# Fitting a nanobody to an MmcQ/YjbR family protein

How can a binder cover exposed hydrophobic side chains while also satisfying the charged groups around them? That is the problem posed by a mostly helical, acid-rich site on this target, an MmcQ/YjbR family DNA-binding protein from Bacillota.

Target sequence: MLRHRHNRKWFAVVMEVPRCKLHLEGEGTVDVLNLKCEPLMIGPLRHEPGVLPAYHMNKEHWITILLDSPFPPETIRSLLDLSFDLTR

Starting nanobody: EVQLVESGGGLVQPGGSLRLSCAASGRTSSIRKMAWFRQAPGQEREFVAGILVSAGFTLYADSVRGRFTNSRDNSKNTLYLQMNSLRAEDTAVYYCAARARYDPNIPYSDEDGYYWGQGTLVTVSS

Structure prediction before any mutation:
Amino acid sequence: MLRHRHNRKWFAVVMEVPRCKLHLEGEGTVDVLNLKCEPLMIGPLRHEPGVLPAYHMNKEHWITILLDSPFPPETIRSLLDLSFDLTR
Amino acid sequence: EVQLVESGGGLVQPGGSLRLSCAASGRTSSIRKMAWFRQAPGQEREFVAGILVSAGFTLYADSVRGRFTNSRDNSKNTLYLQMNSLRAEDTAVYYCAARARYDPNIPYSDEDGYYWGQGTLVTVSS
């Protein structure tokens, strides 16, 4: 879990989540990353493979990314940077 | 600061195509995201398409997915919107917007840290 030192707000949350809690097929758990996003990006992002509605975070301001997915790592880095800026 | 100038709007028949351009100047190295928004008379401004600059990753509103293509020429700091299969409902003023890296010493132009262009009118009519 990553948060800003100065205001203690979270900007990135890594979790191990049972697949059934994410409505995924199969048994066991998956690793996910929760990131804060502008509301305008959430709908478009959820069209991408590996992006889910936010798990345990406000769905209007957060998304959940499956780390074992085809979602591009470079894009994750860009979204992480944006989440950091949004929460400052 | 960042300045944005849109161009390429005009009158086009339904089913036609237009290409919009948005030239960015100023602190262009600080730009993290660029986007197109549009606003029809009496409507709220709505997101059309966006790009995460460093990743080159593009995003689209449902209403334009498959018809519009967003792209960026990094060497010219210019964002393009290729609009195909235009419909009357696409009639609007199209705005370019950019979100820069947060800097506590530089005030943003609006609540979400976006810089905005003046807009270019697109009319889709028979």

All structures here are computer models, and each outcome is predicted from them, not measured. Residues are numbered sequentially along each chain, not by an antibody scheme. Mutations are always in the binder, and each variant is compared with its parent, the best design so far.

## Variant 1

What follows from changing arginine 32 to aspartate, lysine 33 to tyrosine, leucine 59 to isoleucine and tyrosine 114 to asparagine?

Result: A large predicted loss, with no reliable placement on the target. The parent's Arg32 and Lys33 form salt bridges with target Asp85 and Glu38, Tyr114 hydrogen-bonds to that same glutamate, and Leu59 covers target Met41, Pro44 and Leu45. Removing positive charges and adding an acid plausibly suits this surface poorly.

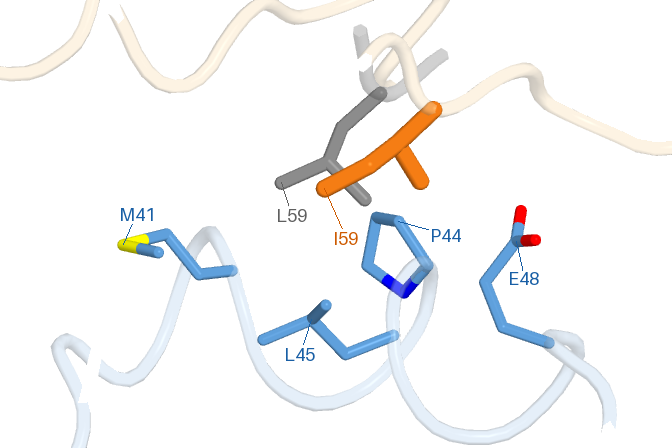
Leucine 59 to isoleucine, with the old side chain gray, the new one orange, and target Met41, Pro44 and Leu45 blue. Dashes in these pictures mark polar contacts in a single prediction; the description keeps to bonds found in a majority of the models.

## Variant 2

How do serine 54 to glutamine and phenylalanine 57 to serine fare?

Result: They bring a predicted loss, and the pose is uncertain. In the parent, Ser54 hydrogen-bonds to target Ser78 and Phe57 lies against target Glu48, Phe71, Pro72 and Thr75. Serine probably cannot fill the ring's space, though either mutation could contribute.

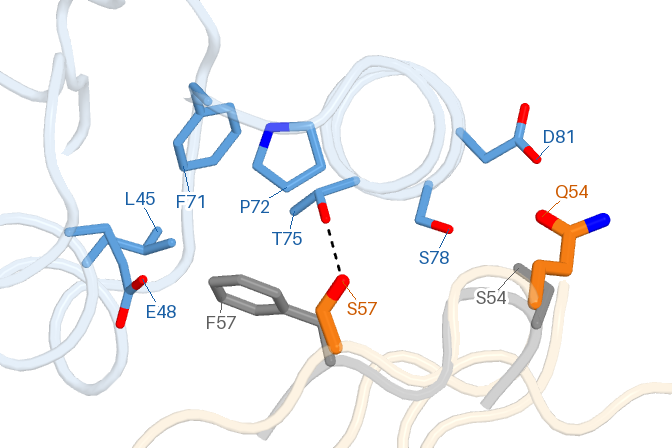
Phenylalanine 57 to serine and serine 54 to glutamine, near target Pro72, Thr75 and Ser78.

## Variant 3

What about tyrosine 102 to asparagine with tyrosine 114 to threonine?

Result: The predicted loss is large, and no dependable complex emerges. The parent's Tyr102 rests on target Arg88, while Tyr114 bonds to target Glu38. Shorter polar side chains may not reach these partners.

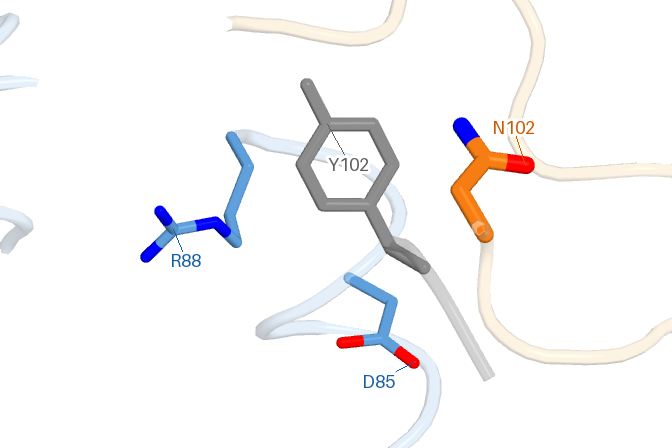
Tyrosine 102 to asparagine, overlaid on the parent's pose beside target Asp85 and Arg88.

## Variant 4

What do leucine 52 to proline and tyrosine 102 to leucine do?

Result: They give a large predicted loss, without a trustworthy pose. The parent's Leu52 sits against target Ser78 and Leu79. Proline may distort CDR2 there, while the other mutation removes the ring beside target Arg88.

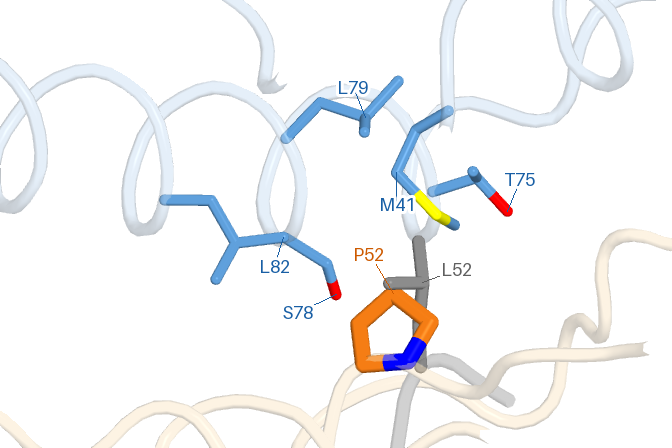
Leucine 52 to proline, facing target Ser78 and Leu79.

## Variant 5

How does the design respond to phenylalanine 57 to methionine and arginine 99 to histidine?

Result: With a large predicted loss and an unresolved binding mode. Methionine lacks the flat face that Phe57 offers target Phe71 and Pro72. The parent's Arg99 only grazes target Glu38, Leu82 and Leu86, but its charge may still matter.

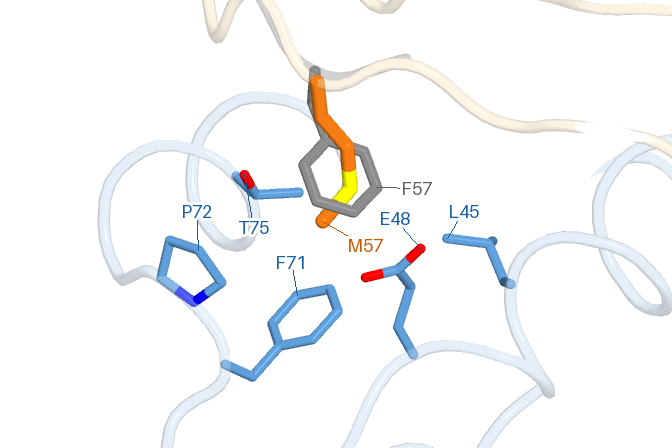
Phenylalanine 57 to methionine, among target Glu48, Phe71, Pro72 and Thr75.

## Variant 6

What comes of leucine 52 to methionine, alanine 55 to serine, arginine 101 to lysine and tyrosine 102 to aspartate?

Result: A large loss is predicted, with no firm pose. The parent's Leu52 and Ala55 touch the target helix carrying Glu74, Ser78 and Leu79, and Arg101 brushes target Asp85. That acid might repel the new Asp102, but the causes cannot be separated.

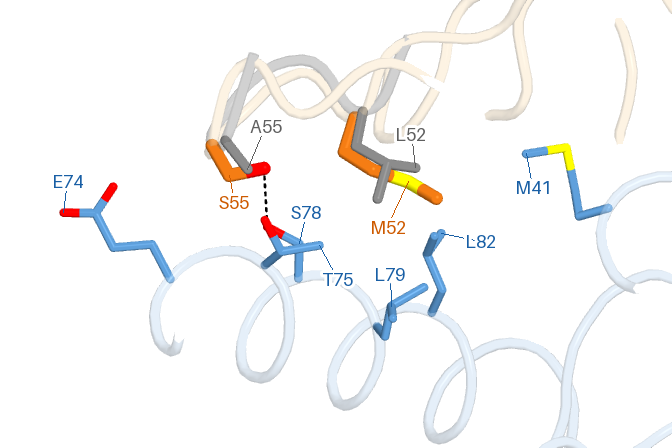
Leucine 52 to methionine and alanine 55 to serine, along target Glu74, Ser78 and Leu79.

## Variant 7

What happens with lysine 33 to phenylalanine and serine 109 to tyrosine?

Result: A large predicted gain. Position 33 trades its salt bridge with target Glu38 for packing against target Leu40, Met41 and Leu82. Burying this hydrophobic patch is the likelier explanation, since position 109 makes no consistent contact before or after. Both mutations enter the new parent.

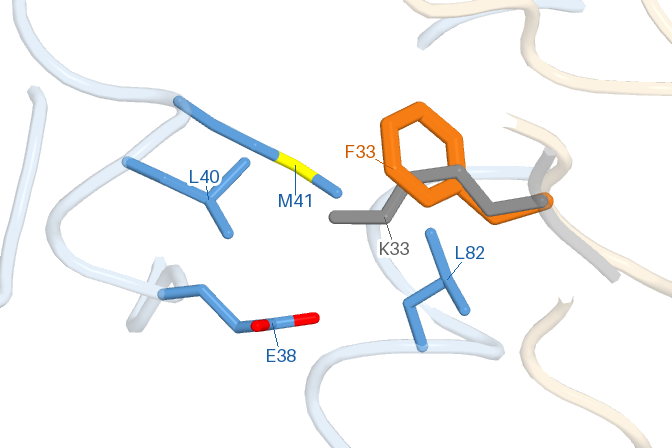
Lysine 33 to phenylalanine, beside target Glu38, Leu40, Met41 and Leu82.

## Variant 8

How do arginine 32 to leucine and alanine 100 to valine fare?

Result: They yield a predicted gain and are carried forward. In this parent, Arg32 merely leans on target Leu82. Leu32 covers both that residue and target Asp85, which Val100 now skims. Rearrangement may also help: binder Arg99 and Arg101 gain salt bridges to target Asp85 and Asp81 respectively, and the backbone of binder Ala55 bonds to target Ser78.

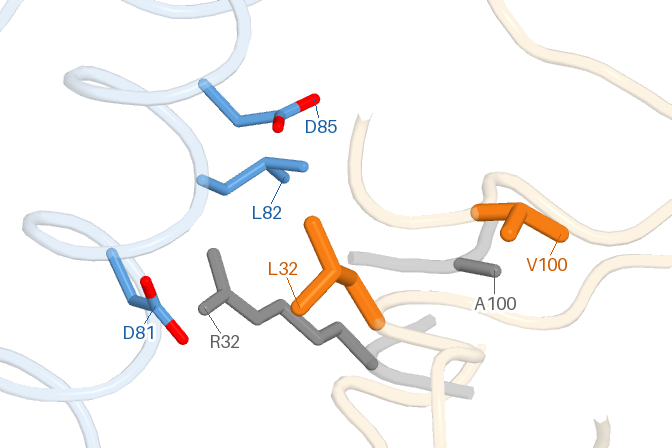
Arginine 32 to leucine and alanine 100 to valine, near target Asp81, Leu82 and Asp85.

## Variant 9

What about arginine 99 to histidine with tyrosine 114 to histidine?

Result: A predicted loss. Arg99's salt bridges to target Glu38 and Asp85 become hydrogen bonds, and His114 still bonds to that glutamate but loses its packing. Mostly neutral histidine probably complements the acids less well than arginine, despite added contact with target Leu82.

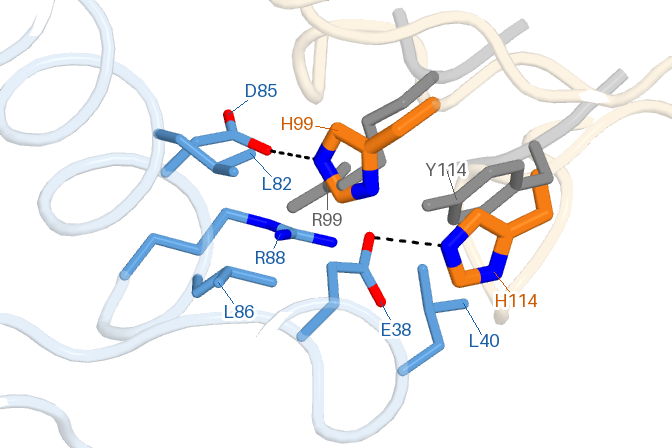
Arginine 99 to histidine and tyrosine 114 to histidine, with target Glu38 and Asp85.

## Variant 10

What follows from serine 54 to arginine, threonine 58 to proline, aspartate 110 to proline and glutamate 111 to aspartate?

Result: A gain is predicted, and this variant becomes the parent. Arg54 replaces a hydrogen bond to target Ser78 with a salt bridge to target Asp81 and packing along target Arg77 and Ser78, which may outweigh having two arginines close together. The other new residues make no lasting contact but could shape the binder. Binder Arg99 also gains contact with target Leu86, and binder Tyr109 bonds to target Asp85.

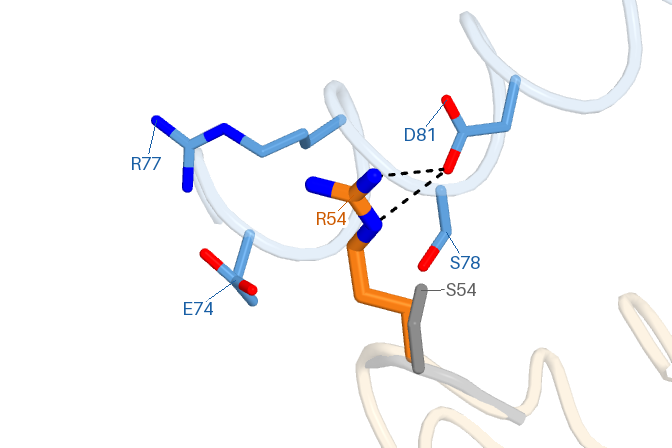
Serine 54 to arginine, beside target Arg77, Ser78 and Asp81.

## Variant 11

What do tyrosine 102 to lysine and tyrosine 109 to histidine do?

Result: The prediction is essentially unchanged, so the parent stays. Both tyrosines' contacts with target Arg88 disappear, as does Tyr109's bond to target Asp85. Lys102 keeps the backbone hydrogen bond to that acid and settles against it, perhaps compensating.

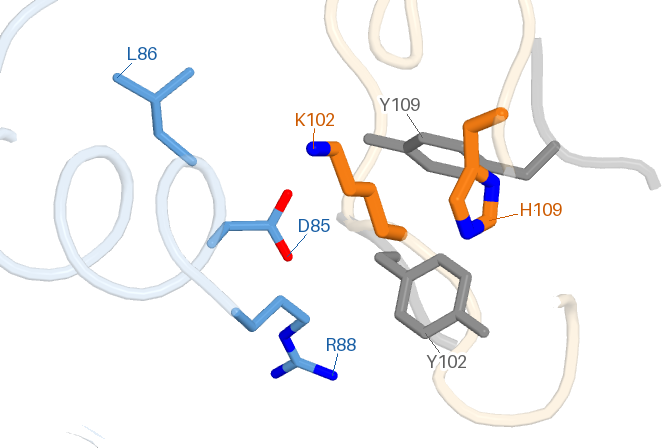
Tyrosine 102 to lysine and tyrosine 109 to histidine, near target Asp85 and Arg88.

## Variant 12

How does leucine 52 to arginine fare alongside tyrosine 109 to phenylalanine?

Result: The pair produces a large predicted loss and no credible pose. Arginine would put a long, charged group where Leu52 meets target Ser78 and Leu79, probably a poor fit. Phe109 also lacks the hydroxyl for bonding to target Asp85.

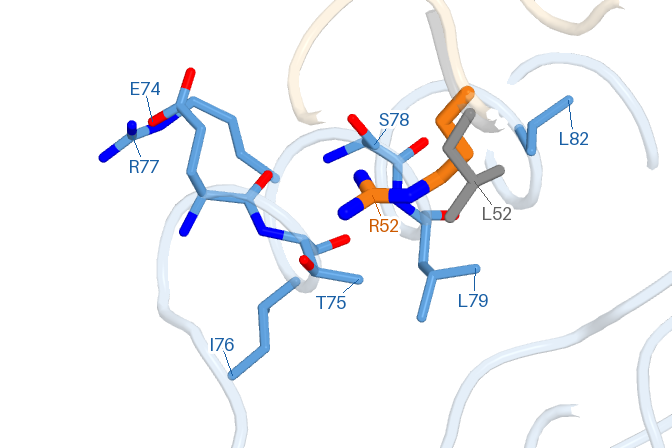
Leucine 52 to arginine, overlaid on the parent's pose near target Ser78, Leu79 and Leu82.

## Variant 13

What if phenylalanine 57 to histidine accompanies tyrosine 109 to phenylalanine?

Result: Little predicted change, and the parent is retained. His57 preserves ring packing against target Glu48, Pro72 and Thr75 and adds hydrogen bonds to the glutamate and threonine. Phe109 loses touch with target Asp85 and Arg88. Its tolerance here suggests that Arg52 is the main problem in variant 12.

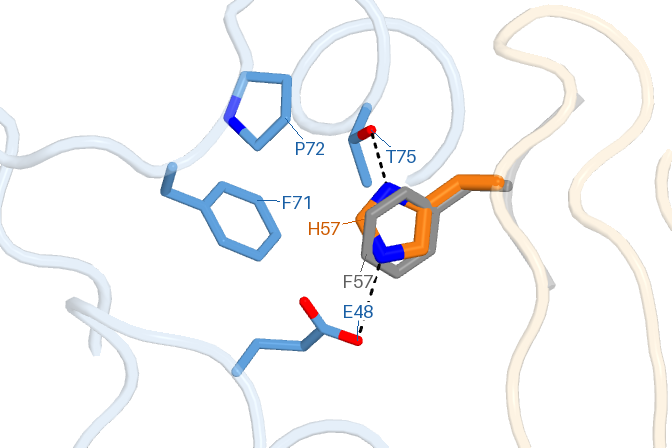
Phenylalanine 57 to histidine, among target Glu48, Pro72 and Thr75.

## Variant 14

What comes of arginine 101 to tryptophan and tyrosine 114 to glycine?

Result: A large predicted loss. Trp101 spreads over target Asp81, Phe84 and Asp85, whereas this parent's Arg101 only grazes the acids. Gly114, however, gives up both bonding and packing with target Glu38. That sacrifice, the missing charge or a looser loop may outweigh the added contact.

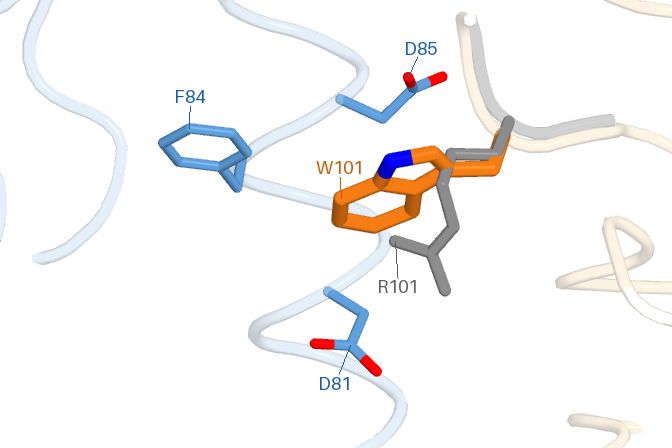
Arginine 101 to tryptophan, against target Asp81, Phe84 and Asp85.

## Variant 15

What about leucine 32 to methionine, phenylalanine 33 to leucine, arginine 54 to methionine and tyrosine 109 to glutamate?

Result: Together they give a predicted loss. Met32 adds contact with target Asp81, but Met54 forfeits the salt bridge to it. Leu33 scarcely reaches target Met41 and leaves target Leu40, while Glu109 abandons target Asp85 and Arg88. Any of these missing contacts could contribute.

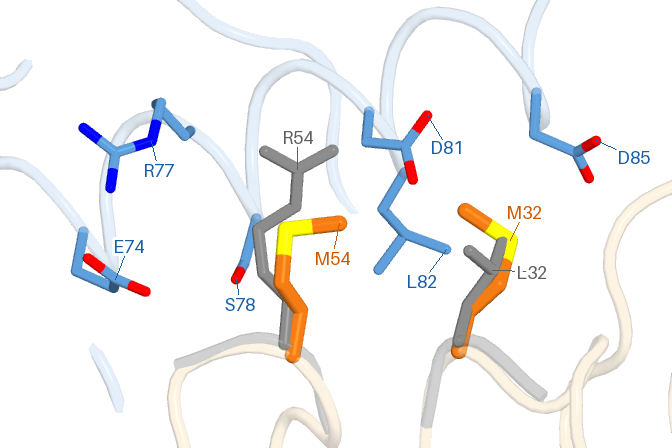
Leucine 32 to methionine and arginine 54 to methionine, along target Ser78, Asp81 and Leu82.

## Variant 16

How do phenylalanine 33 to tyrosine, arginine 99 to lysine, valine 100 to isoleucine and tyrosine 102 to valine fare?

Result: The predicted loss is large. Positions 33, 100 and 102 largely keep their contacts, but Lys99 retains only the bridge to target Asp85, losing target Glu38 and Leu86. Binder Tyr109 also loses its hydrogen bond. Lysine may be unable to span both acids, and Tyr33's hydroxyl may be costly beside target Leu40 and Met41.

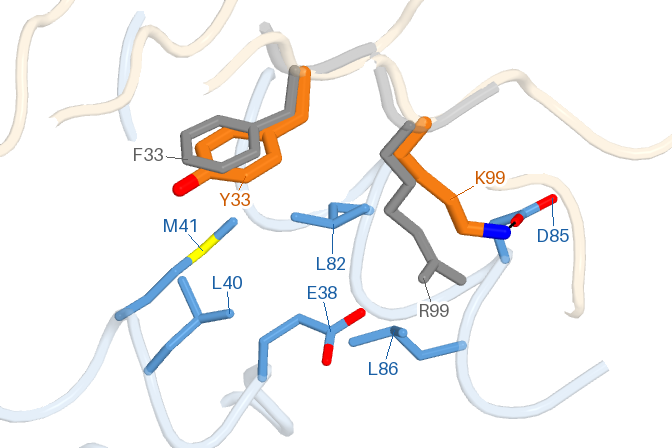
Arginine 99 to lysine and phenylalanine 33 to tyrosine, with target Glu38, Leu40, Met41 and Asp85.

## Variant 17

What follows from leucine 32 to glycine, phenylalanine 33 to methionine, leucine 52 to arginine and phenylalanine 57 to tyrosine?

Result: A large predicted loss, with no convincing placement. In the parent, all four residues pack against the target, whose Leu82, Met41, Leu79 and Pro72 are among their partners. Arg52 is again a suspect, though stripping the side chain from position 32 could also hurt.

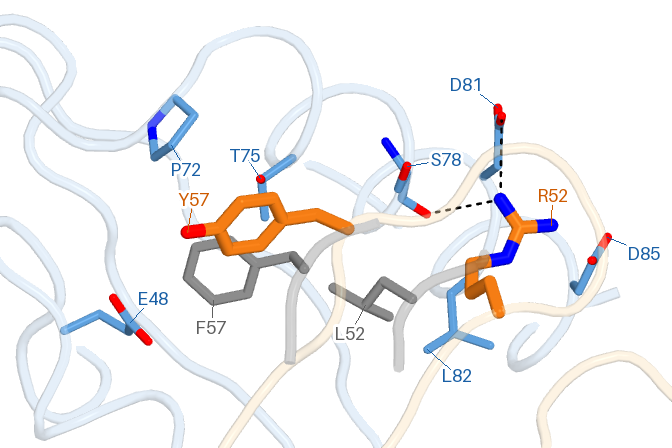
Leucine 52 to arginine and phenylalanine 57 to tyrosine, near target Glu48, Thr75 and Ser78.

## Variant 18

What do leucine 32 to histidine and arginine 99 to leucine do?

Result: They lead to a large predicted loss. His32 keeps its neighbours and adds a hydrogen bond to target Asp85, but Leu99 touches only target Leu82. Losing the salt bridges to target Glu38 and Asp85 is the likely cost.

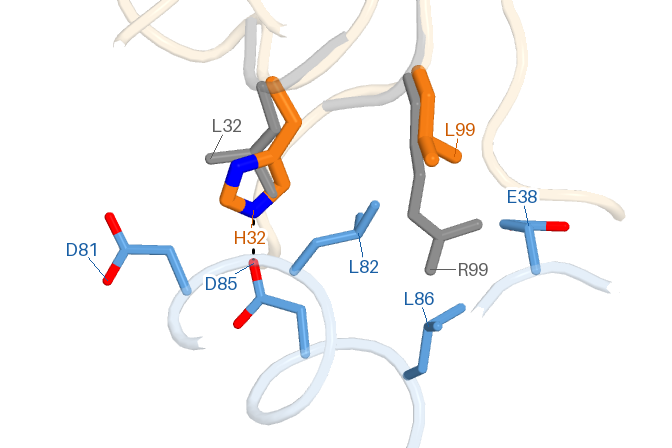
Leucine 32 to histidine and arginine 99 to leucine, with target Glu38, Leu82 and Asp85.

## Variant 19

What happens with leucine 32 to tyrosine and methionine 34 to glutamine?

Result: A large loss is predicted. Tyr32 still covers target Leu82 and Asp85 and adds a hydrogen bond, while position 34 has no stable target contact either way. Binder Arg54 and Arg99 lose some packing, but the contacts explain little. Position 34 usually faces the nanobody's core, which glutamine might disturb.

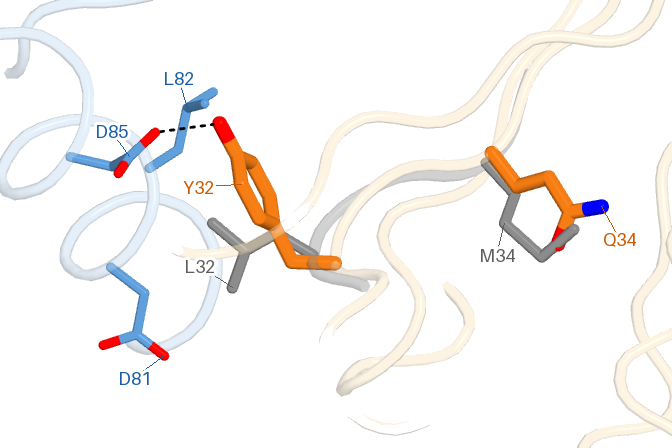
Leucine 32 to tyrosine and methionine 34 to glutamine, with target Asp81, Leu82 and Asp85.

## What this target wants

The best design is variant 10, a large predicted gain over the start, with a confidently modelled interface. It combines the mutations of variants 7, 8 and 10.

Final sequence: EVQLVESGGGLVQPGGSLRLSCAASGRTSSILFMAWFRQAPGQEREFVAGILVRAGFPLYADSVRGRFTNSRDNSKNTLYLQMNSLRAEDTAVYYCAARVRYDPNIPYYPDDGYYWGQGTLVTVSS

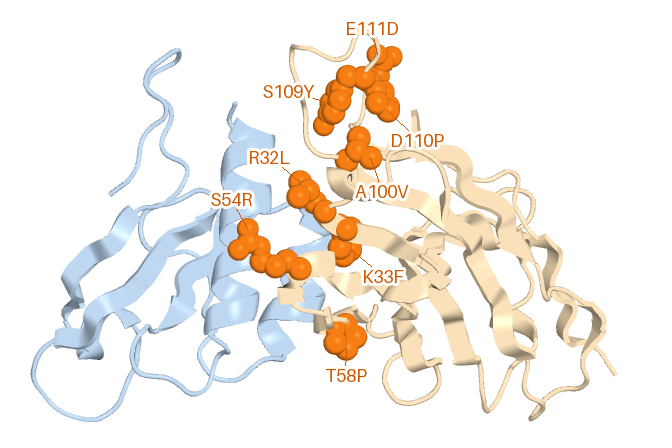
The final complex, with the target pale blue, the binder pale orange and side chains that differ from the start as orange spheres.

The predictions favor hydrophobic packing flanked by partners for the target's acids, although no mutation is tested alone. Binder Phe33 covers target Leu40 and Met41, supported by framework Phe37 and Phe47. Binder leucines 32, 52 and 59 meet target Leu82, Leu79 and Leu45 respectively. Position 57 appears to prefer a ring, either phenylalanine or histidine.

For the target's acids, the favored partners are arginine at binder position 99, spanning Glu38 and Asp85, arginine at 54 for Asp81, and tyrosine at 114 for Glu38. Binder positions 102 and 109 tolerate some variation.

The predictions argue against proline or arginine at 52, small residues at 57 or 114, any tested replacement of Arg99, and possibly a polar residue at 34. Extra contacts alone are a poor guide, since several variants add them and still show a predicted loss.